Engineer: The target is caspase 1 from Latimeria, possibly a single domain of it: MLDFLMDQEVLNEGEYEELKEASSSKREKALQFVDTVRKKGPKASEKFVQSILKEDPNLAQELGLDS

The starting nanobody, numbered sequentially along its chain, is: QVQLVESGGGLVQPGGSLRLSCAASGSISIVINTGWYRQAPGKQRELVAHIILGHVIRYADSVKGRFTISRDNAKNTVYLQMNSLKPEDTAVYYCNERTLNTDPSSPDYGKIYESWGQGTQVTVSS

Analyst: Every structure and every effect on binding here is a computed prediction, not a measurement.

Engineer: The first candidate changes the binder with N33→S, L100→D and G110→D. Does that raise, lower or preserve binding?

Analyst: It lowers predicted binding. CDR1 loses an amide and CDR3 gains negative charge, but neither this candidate nor its parent, the starting design, docks convincingly, so contacts cannot say why.

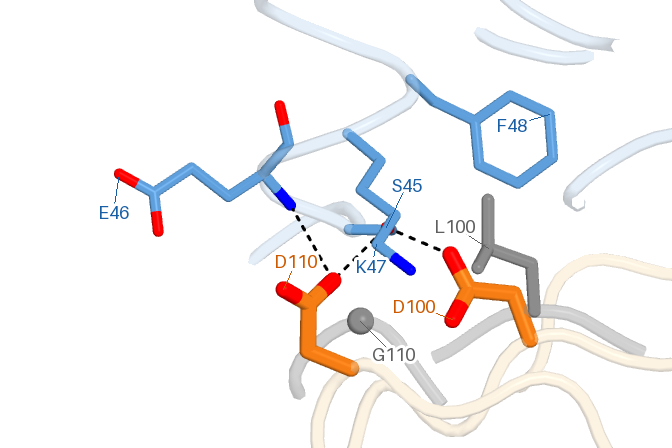
L100→D and G110→D near target S45, E46, K47 and F48, with the parent overlaid; old side chains are gray, new ones orange and target residues blue. The close-ups each come from a single predicted structure, whose polar contacts are dashed; only those that persist from model to model count as bonds in the text.

Engineer: Is a candidate with N33→S, R98→F and I112→S likely to gain or lose affinity?

Analyst: Likely to lose it. CDR3 trades a positive charge for an aromatic ring and a hydrophobic side chain for a hydroxyl. Its placement remains too uncertain to interpret.

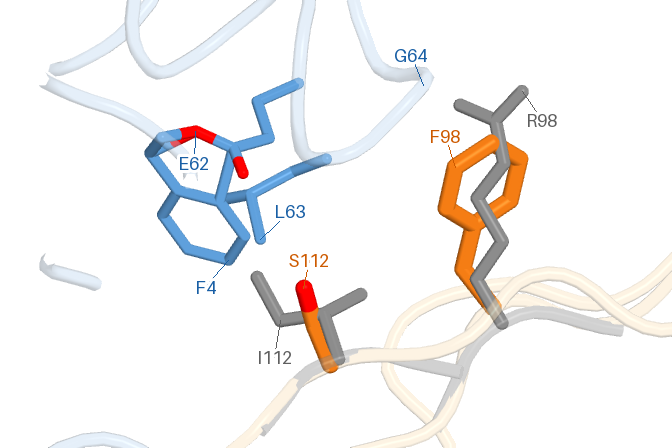
R98→F and I112→S near target F4, E62, L63 and G64, with the parent overlaid.

Engineer: Would L53→R, G110→T and I112→A be a step backward?

Analyst: Yes, predicted binding worsens. CDR2's leucine becomes charged, while CDR3 loses a flexible glycine and most of an isoleucine side chain. No dependable contacts emerge.

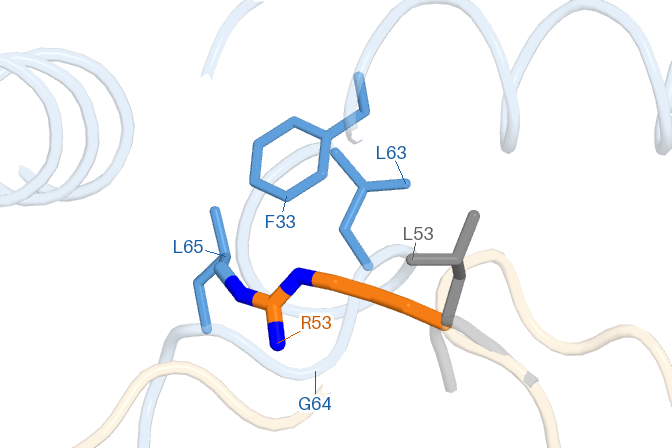
L53→R near target F33, L63, G64 and L65, with the parent overlaid.

Engineer: Do I32→L, H50→G and R98→Q reduce the binder's hold?

Analyst: Yes, the modelled hold is reduced. These shift a branch in CDR1, remove a ring in CDR2 and neutralize a charge in CDR3, again without a settled binding mode.

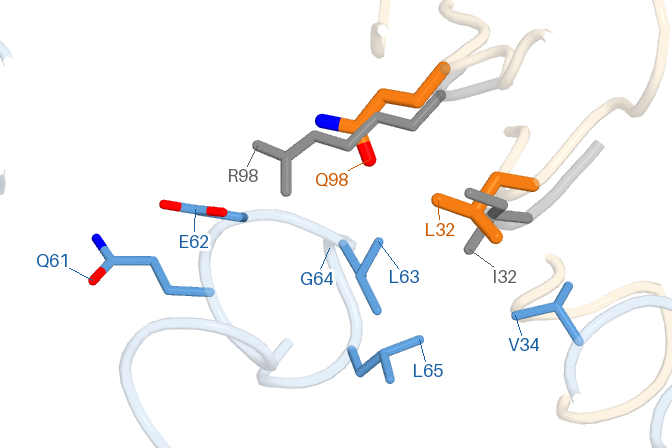
R98→Q and I32→L near target V34 and Q61 through L65.

Engineer: Would a candidate with L53→E, H55→D and Y109→D outcompete the parent?

Analyst: No, it is predicted to lose. Adding carboxylates to CDR2 and CDR3 could be unfavorable against an acid-rich target, though no reliable structure supports that reading.

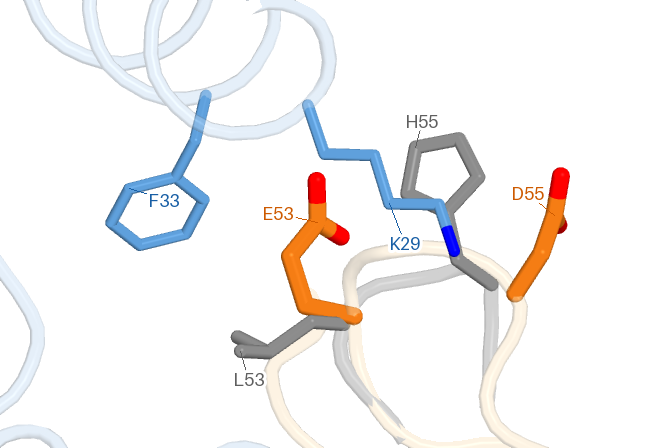
L53→E and H55→D near target K29 and F33, with the parent overlaid.

Engineer: What do I32→L, N33→W and L100→S do to binding?

Analyst: They raise predicted binding, and a defined pose appears where there was none. In CDR1, L32 rests against target L65, and W33 lies along target L65, D66 and S67. In CDR3, S100 meets target L31. Tryptophan's broad ring plausibly covers that target loop better than asparagine could, although the credit belongs to the set. This becomes the parent.

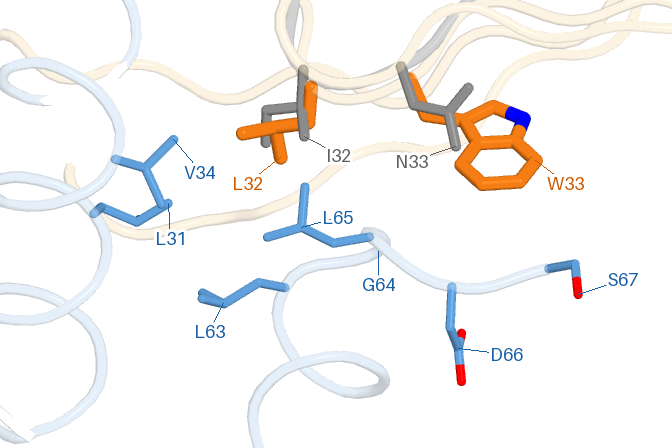
N33→W and I32→L near target L31, V34 and L63 through S67.

Engineer: Should I expect affinity to rise or fall with I30→F, R98→N and S100→T?

Analyst: Expect a steep fall. In the parent, I30 leans on target R38, S100 meets target L31, and R98 hydrogen-bonds to the backbone of target G64 and D66. The candidate no longer docks reliably. Asparagine may be too short to reach that backbone, while the other changes add bulk.

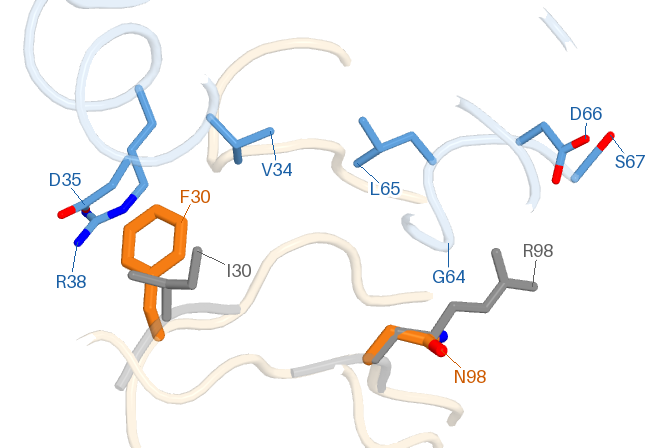
I30→F and R98→N, overlaid on the parent's pose, near target V34, D35, R38 and G64 through S67.

Engineer: Are W33→S, T102→I and I112→V a step backward?

Analyst: Yes, modelled binding worsens and the pose becomes uncertain. Serine probably cannot replace W33's cover over target L65 through S67. Valine shortens I112, which sits against target L31 and L63, and isoleucine removes T102's hydroxyl beside target D35.

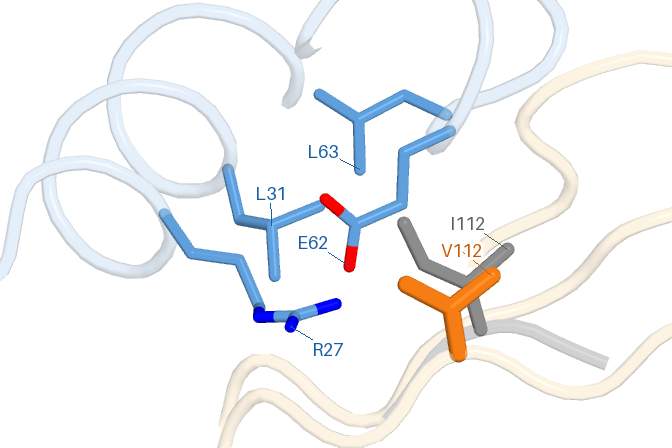
I112→V near target R27, L31, E62 and L63.

Engineer: Do W33→N, T102→S and K111→E loosen the hold?

Analyst: Yes, the predicted hold weakens, with no clear docking left. W33's ring is again taken from the target loop, and T102 loses a methyl beside target D35. K111 has no persistent contact, so any effect of reversing its charge may be indirect.

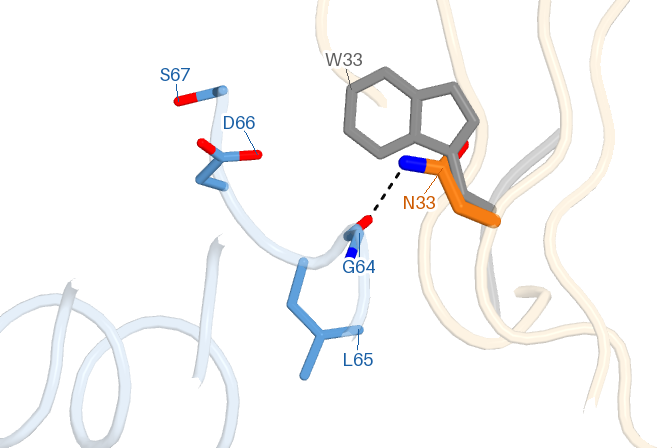
W33→N near target G64, L65, D66 and S67.

Engineer: Would I30→L, L32→Y and R98→I beat the parent?

Analyst: No, the prediction has them losing badly, without a trustworthy pose. Isoleucine's side chain cannot make R98's hydrogen bonds, and tyrosine may crowd L32's spot against target L65. The effect of reshaping I30 beside target R38 cannot be separated out.

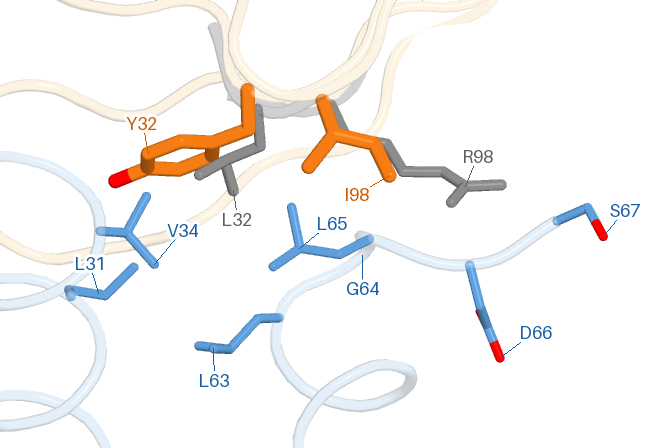
L32→Y and R98→I, overlaid on the parent's pose, near target L31, V34 and L63 through S67.

Engineer: Do L53→I and R98→K raise, lower or preserve binding?

Analyst: They lower computed binding and leave the placement unresolved. L53 nestles among target V34, F48, V49 and L65, a hydrophobic patch where isoleucine's earlier branch may fit poorly. Lysine keeps R98's charge but lacks the forked guanidinium that can bridge backbone oxygens. Shape may matter at either position.

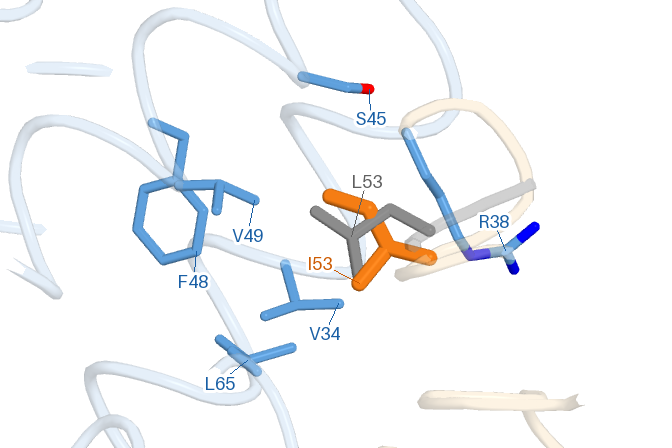
L53→I near target V34, R38, S45, F48, V49 and L65.

Engineer: Is affinity likely to grow or shrink with I30→V, S100→R and I112→S?

Analyst: Likely to shrink greatly, and the docking becomes unreliable. Valine offers target R38 less surface than I30 does. Around target L31, a long charged side chain replaces little S100, while I112's hydrophobic contact, which extends to target L63, gives way to a small polar group. Both plausibly suit leucines poorly.

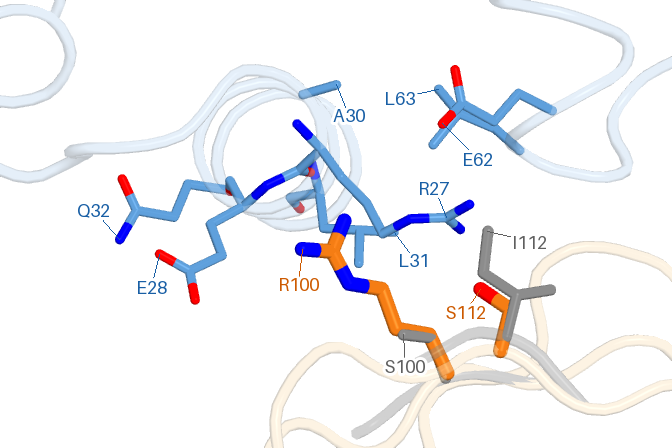
I112→S and S100→R, overlaid on the parent's pose, near target R27, E28, A30, L31, Q32, E62 and L63.

Engineer: Would I30→L with Y109→L set the binder back?

Analyst: No, it is a large predicted step forward. Position 30 shifts its contact from target R38 to D35. In CDR3, L109 still meets target E28 but gives up tyrosine's hydrogen bond to target Q32. Meanwhile, unchanged T102 gains a hydrogen bond to target D35, suggesting that the loops settle differently against this helix. Neither change is isolated, and both enter the new parent.

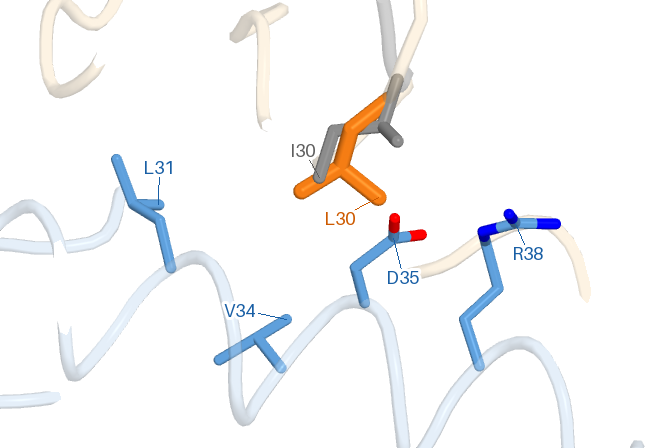
I30→L near target L31, V34, D35 and R38.

Engineer: Do L30→I, S100→K and L109→N reduce the hold?

Analyst: Yes, the modelled hold drops sharply and no clear pose survives. The leucines against target D35 and E28 are both replaced, and lysine puts length and charge beside target L31. As with arginine earlier, position 100 may lack room for it.

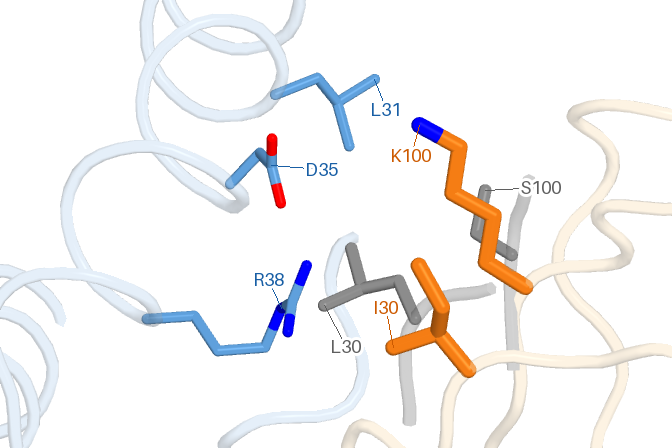
L30→I and S100→K near target L31, D35 and R38.

Engineer: Would L53→S, R98→I and T102→M outcompete the parent?

Analyst: No, they are predicted to lose by a wide margin, with the docking in doubt. Serine would leave L53's hydrophobic patch underfilled, and isoleucine forfeits R98's hydrogen bonds. T102 now lies against target L31, Q32 and D35, and methionine has no hydroxyl to offer D35.

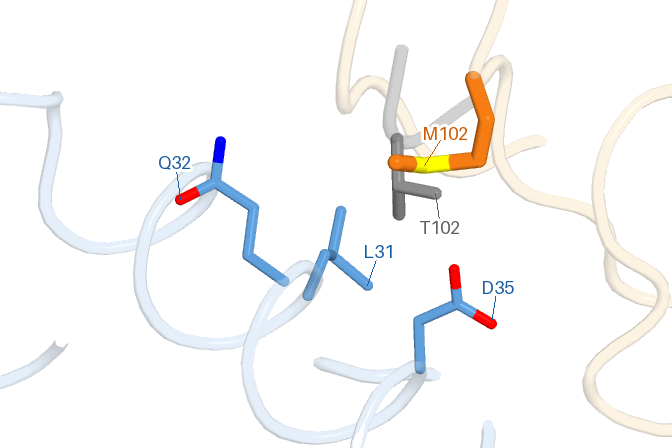
T102→M, overlaid on the parent's pose, near target L31, Q32 and D35.

Engineer: How does binding respond to L30→I, L32→I and W33→N?

Analyst: Predicted binding falls greatly. This restores the starting CDR1, and the placement turns uncertain again. In the parent, L30 meets target D35, L32 spans target L31 and L65, and W33 covers target L65 through S67. These residues matter as a group in the model, even with S100 and L109 retained.

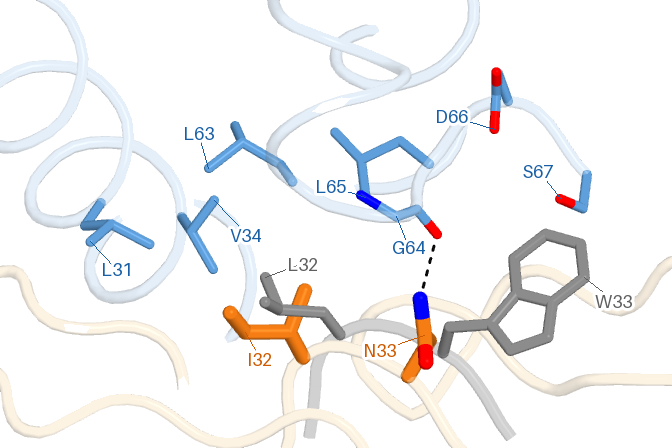
W33→N and L32→I near target L31, V34 and L63 through S67.

Engineer: Is a candidate with L32→M, R98→N and G110→F likely to gain or lose affinity?

Analyst: Likely to lose a great deal, along with any dependable pose. Methionine alters the fit between target L31 and L65, and asparagine again shortens R98. G110 only grazes target R27, E28 and L31, but a phenyl ring there may collide with the helix or restrict CDR3's bend.

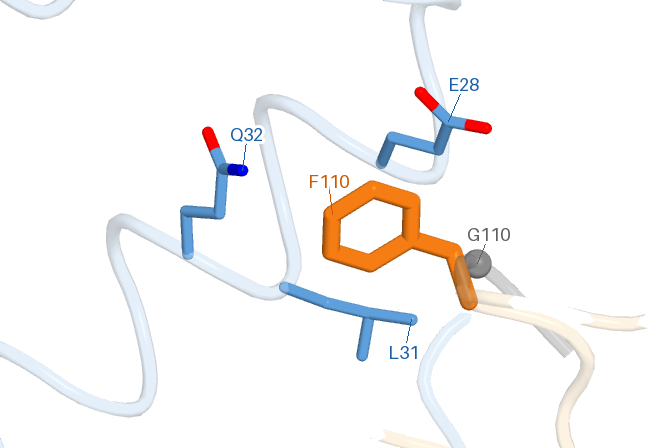
G110→F, overlaid on the parent's pose, near target E28, L31 and Q32.

Engineer: Would H50→N, L109→Y and E114→N be a step backward?

Analyst: No, a predicted step forward, and this becomes the parent. N50 in CDR2 just brushes target S67, where histidine had no lasting contact. Y109 meets target E28 as leucine did, and position 114 in CDR3 makes no stable contact either way. W33 actually loses touch with target D66 and S67, and T102 with target L31, so the contacts do not explain the gain. Removing E114's negative charge might help against an acidic target.

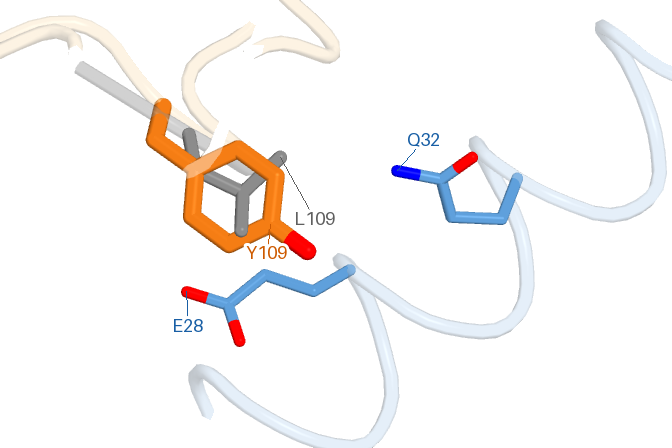
L109→Y near target E28 and Q32.

Engineer: Which design comes out best overall?

Analyst: That last candidate. It carries I30→L, I32→L, N33→W, H50→N, L100→S and E114→N, with Y109 restored. Its predicted binding is far better than the start's, with moderate confidence in the interface. Its sequence is: QVQLVESGGGLVQPGGSLRLSCAASGSISLVLWTGWYRQAPGKQRELVANIILGHVIRYADSVKGRFTISRDNAKNTVYLQMNSLKPEDTAVYYCNERTSNTDPSSPDYGKIYNSWGQGTQVTVSS

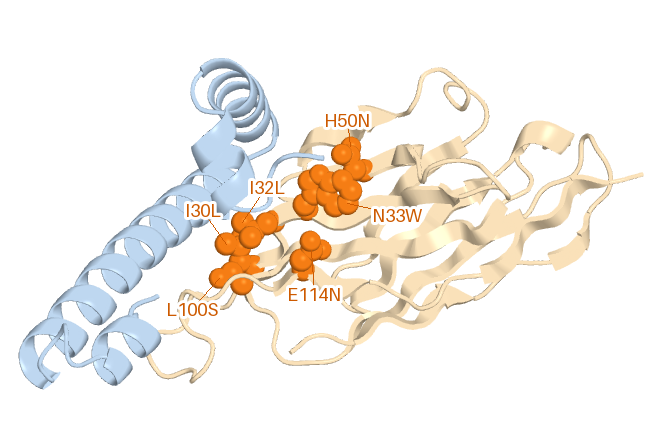
The whole final complex, with the target pale blue, the binder pale orange and side chains that differ from the start as orange spheres.

Engineer: What does this target want from a binder?

Analyst: The predictions favor well-fitted hydrophobic side chains with a few precise hydrogen bonds. In CDR1, that means L30 against target D35 and R38, L32 between target L31 and L65, and a broad W33 ring over target L65.

In CDR2, L53 occupies the patch formed by target V34, F48, V49 and L65, supported by nonpolar I52 and V56 at target V49. H55 hydrogen-bonds to target R38's backbone.

In CDR3, they favor R98 reaching the backbone of target G64 and D66, a small S100 beside target L31, and hydrophobic I112 against target R27, L31 and L63. T102 lies along the helix, its backbone hydrogen-bonded to target Q32 in the final model. Position 109 accommodates tyrosine or leucine against target E28.

The predictions disfavor replacing R98, even with lysine, shrinking W33 or I112, making position 53 polar, and putting long charged side chains at 100 or bulk at 110. Because every candidate combines changes, these preferences are inferred from groups of changes rather than established one residue at a time.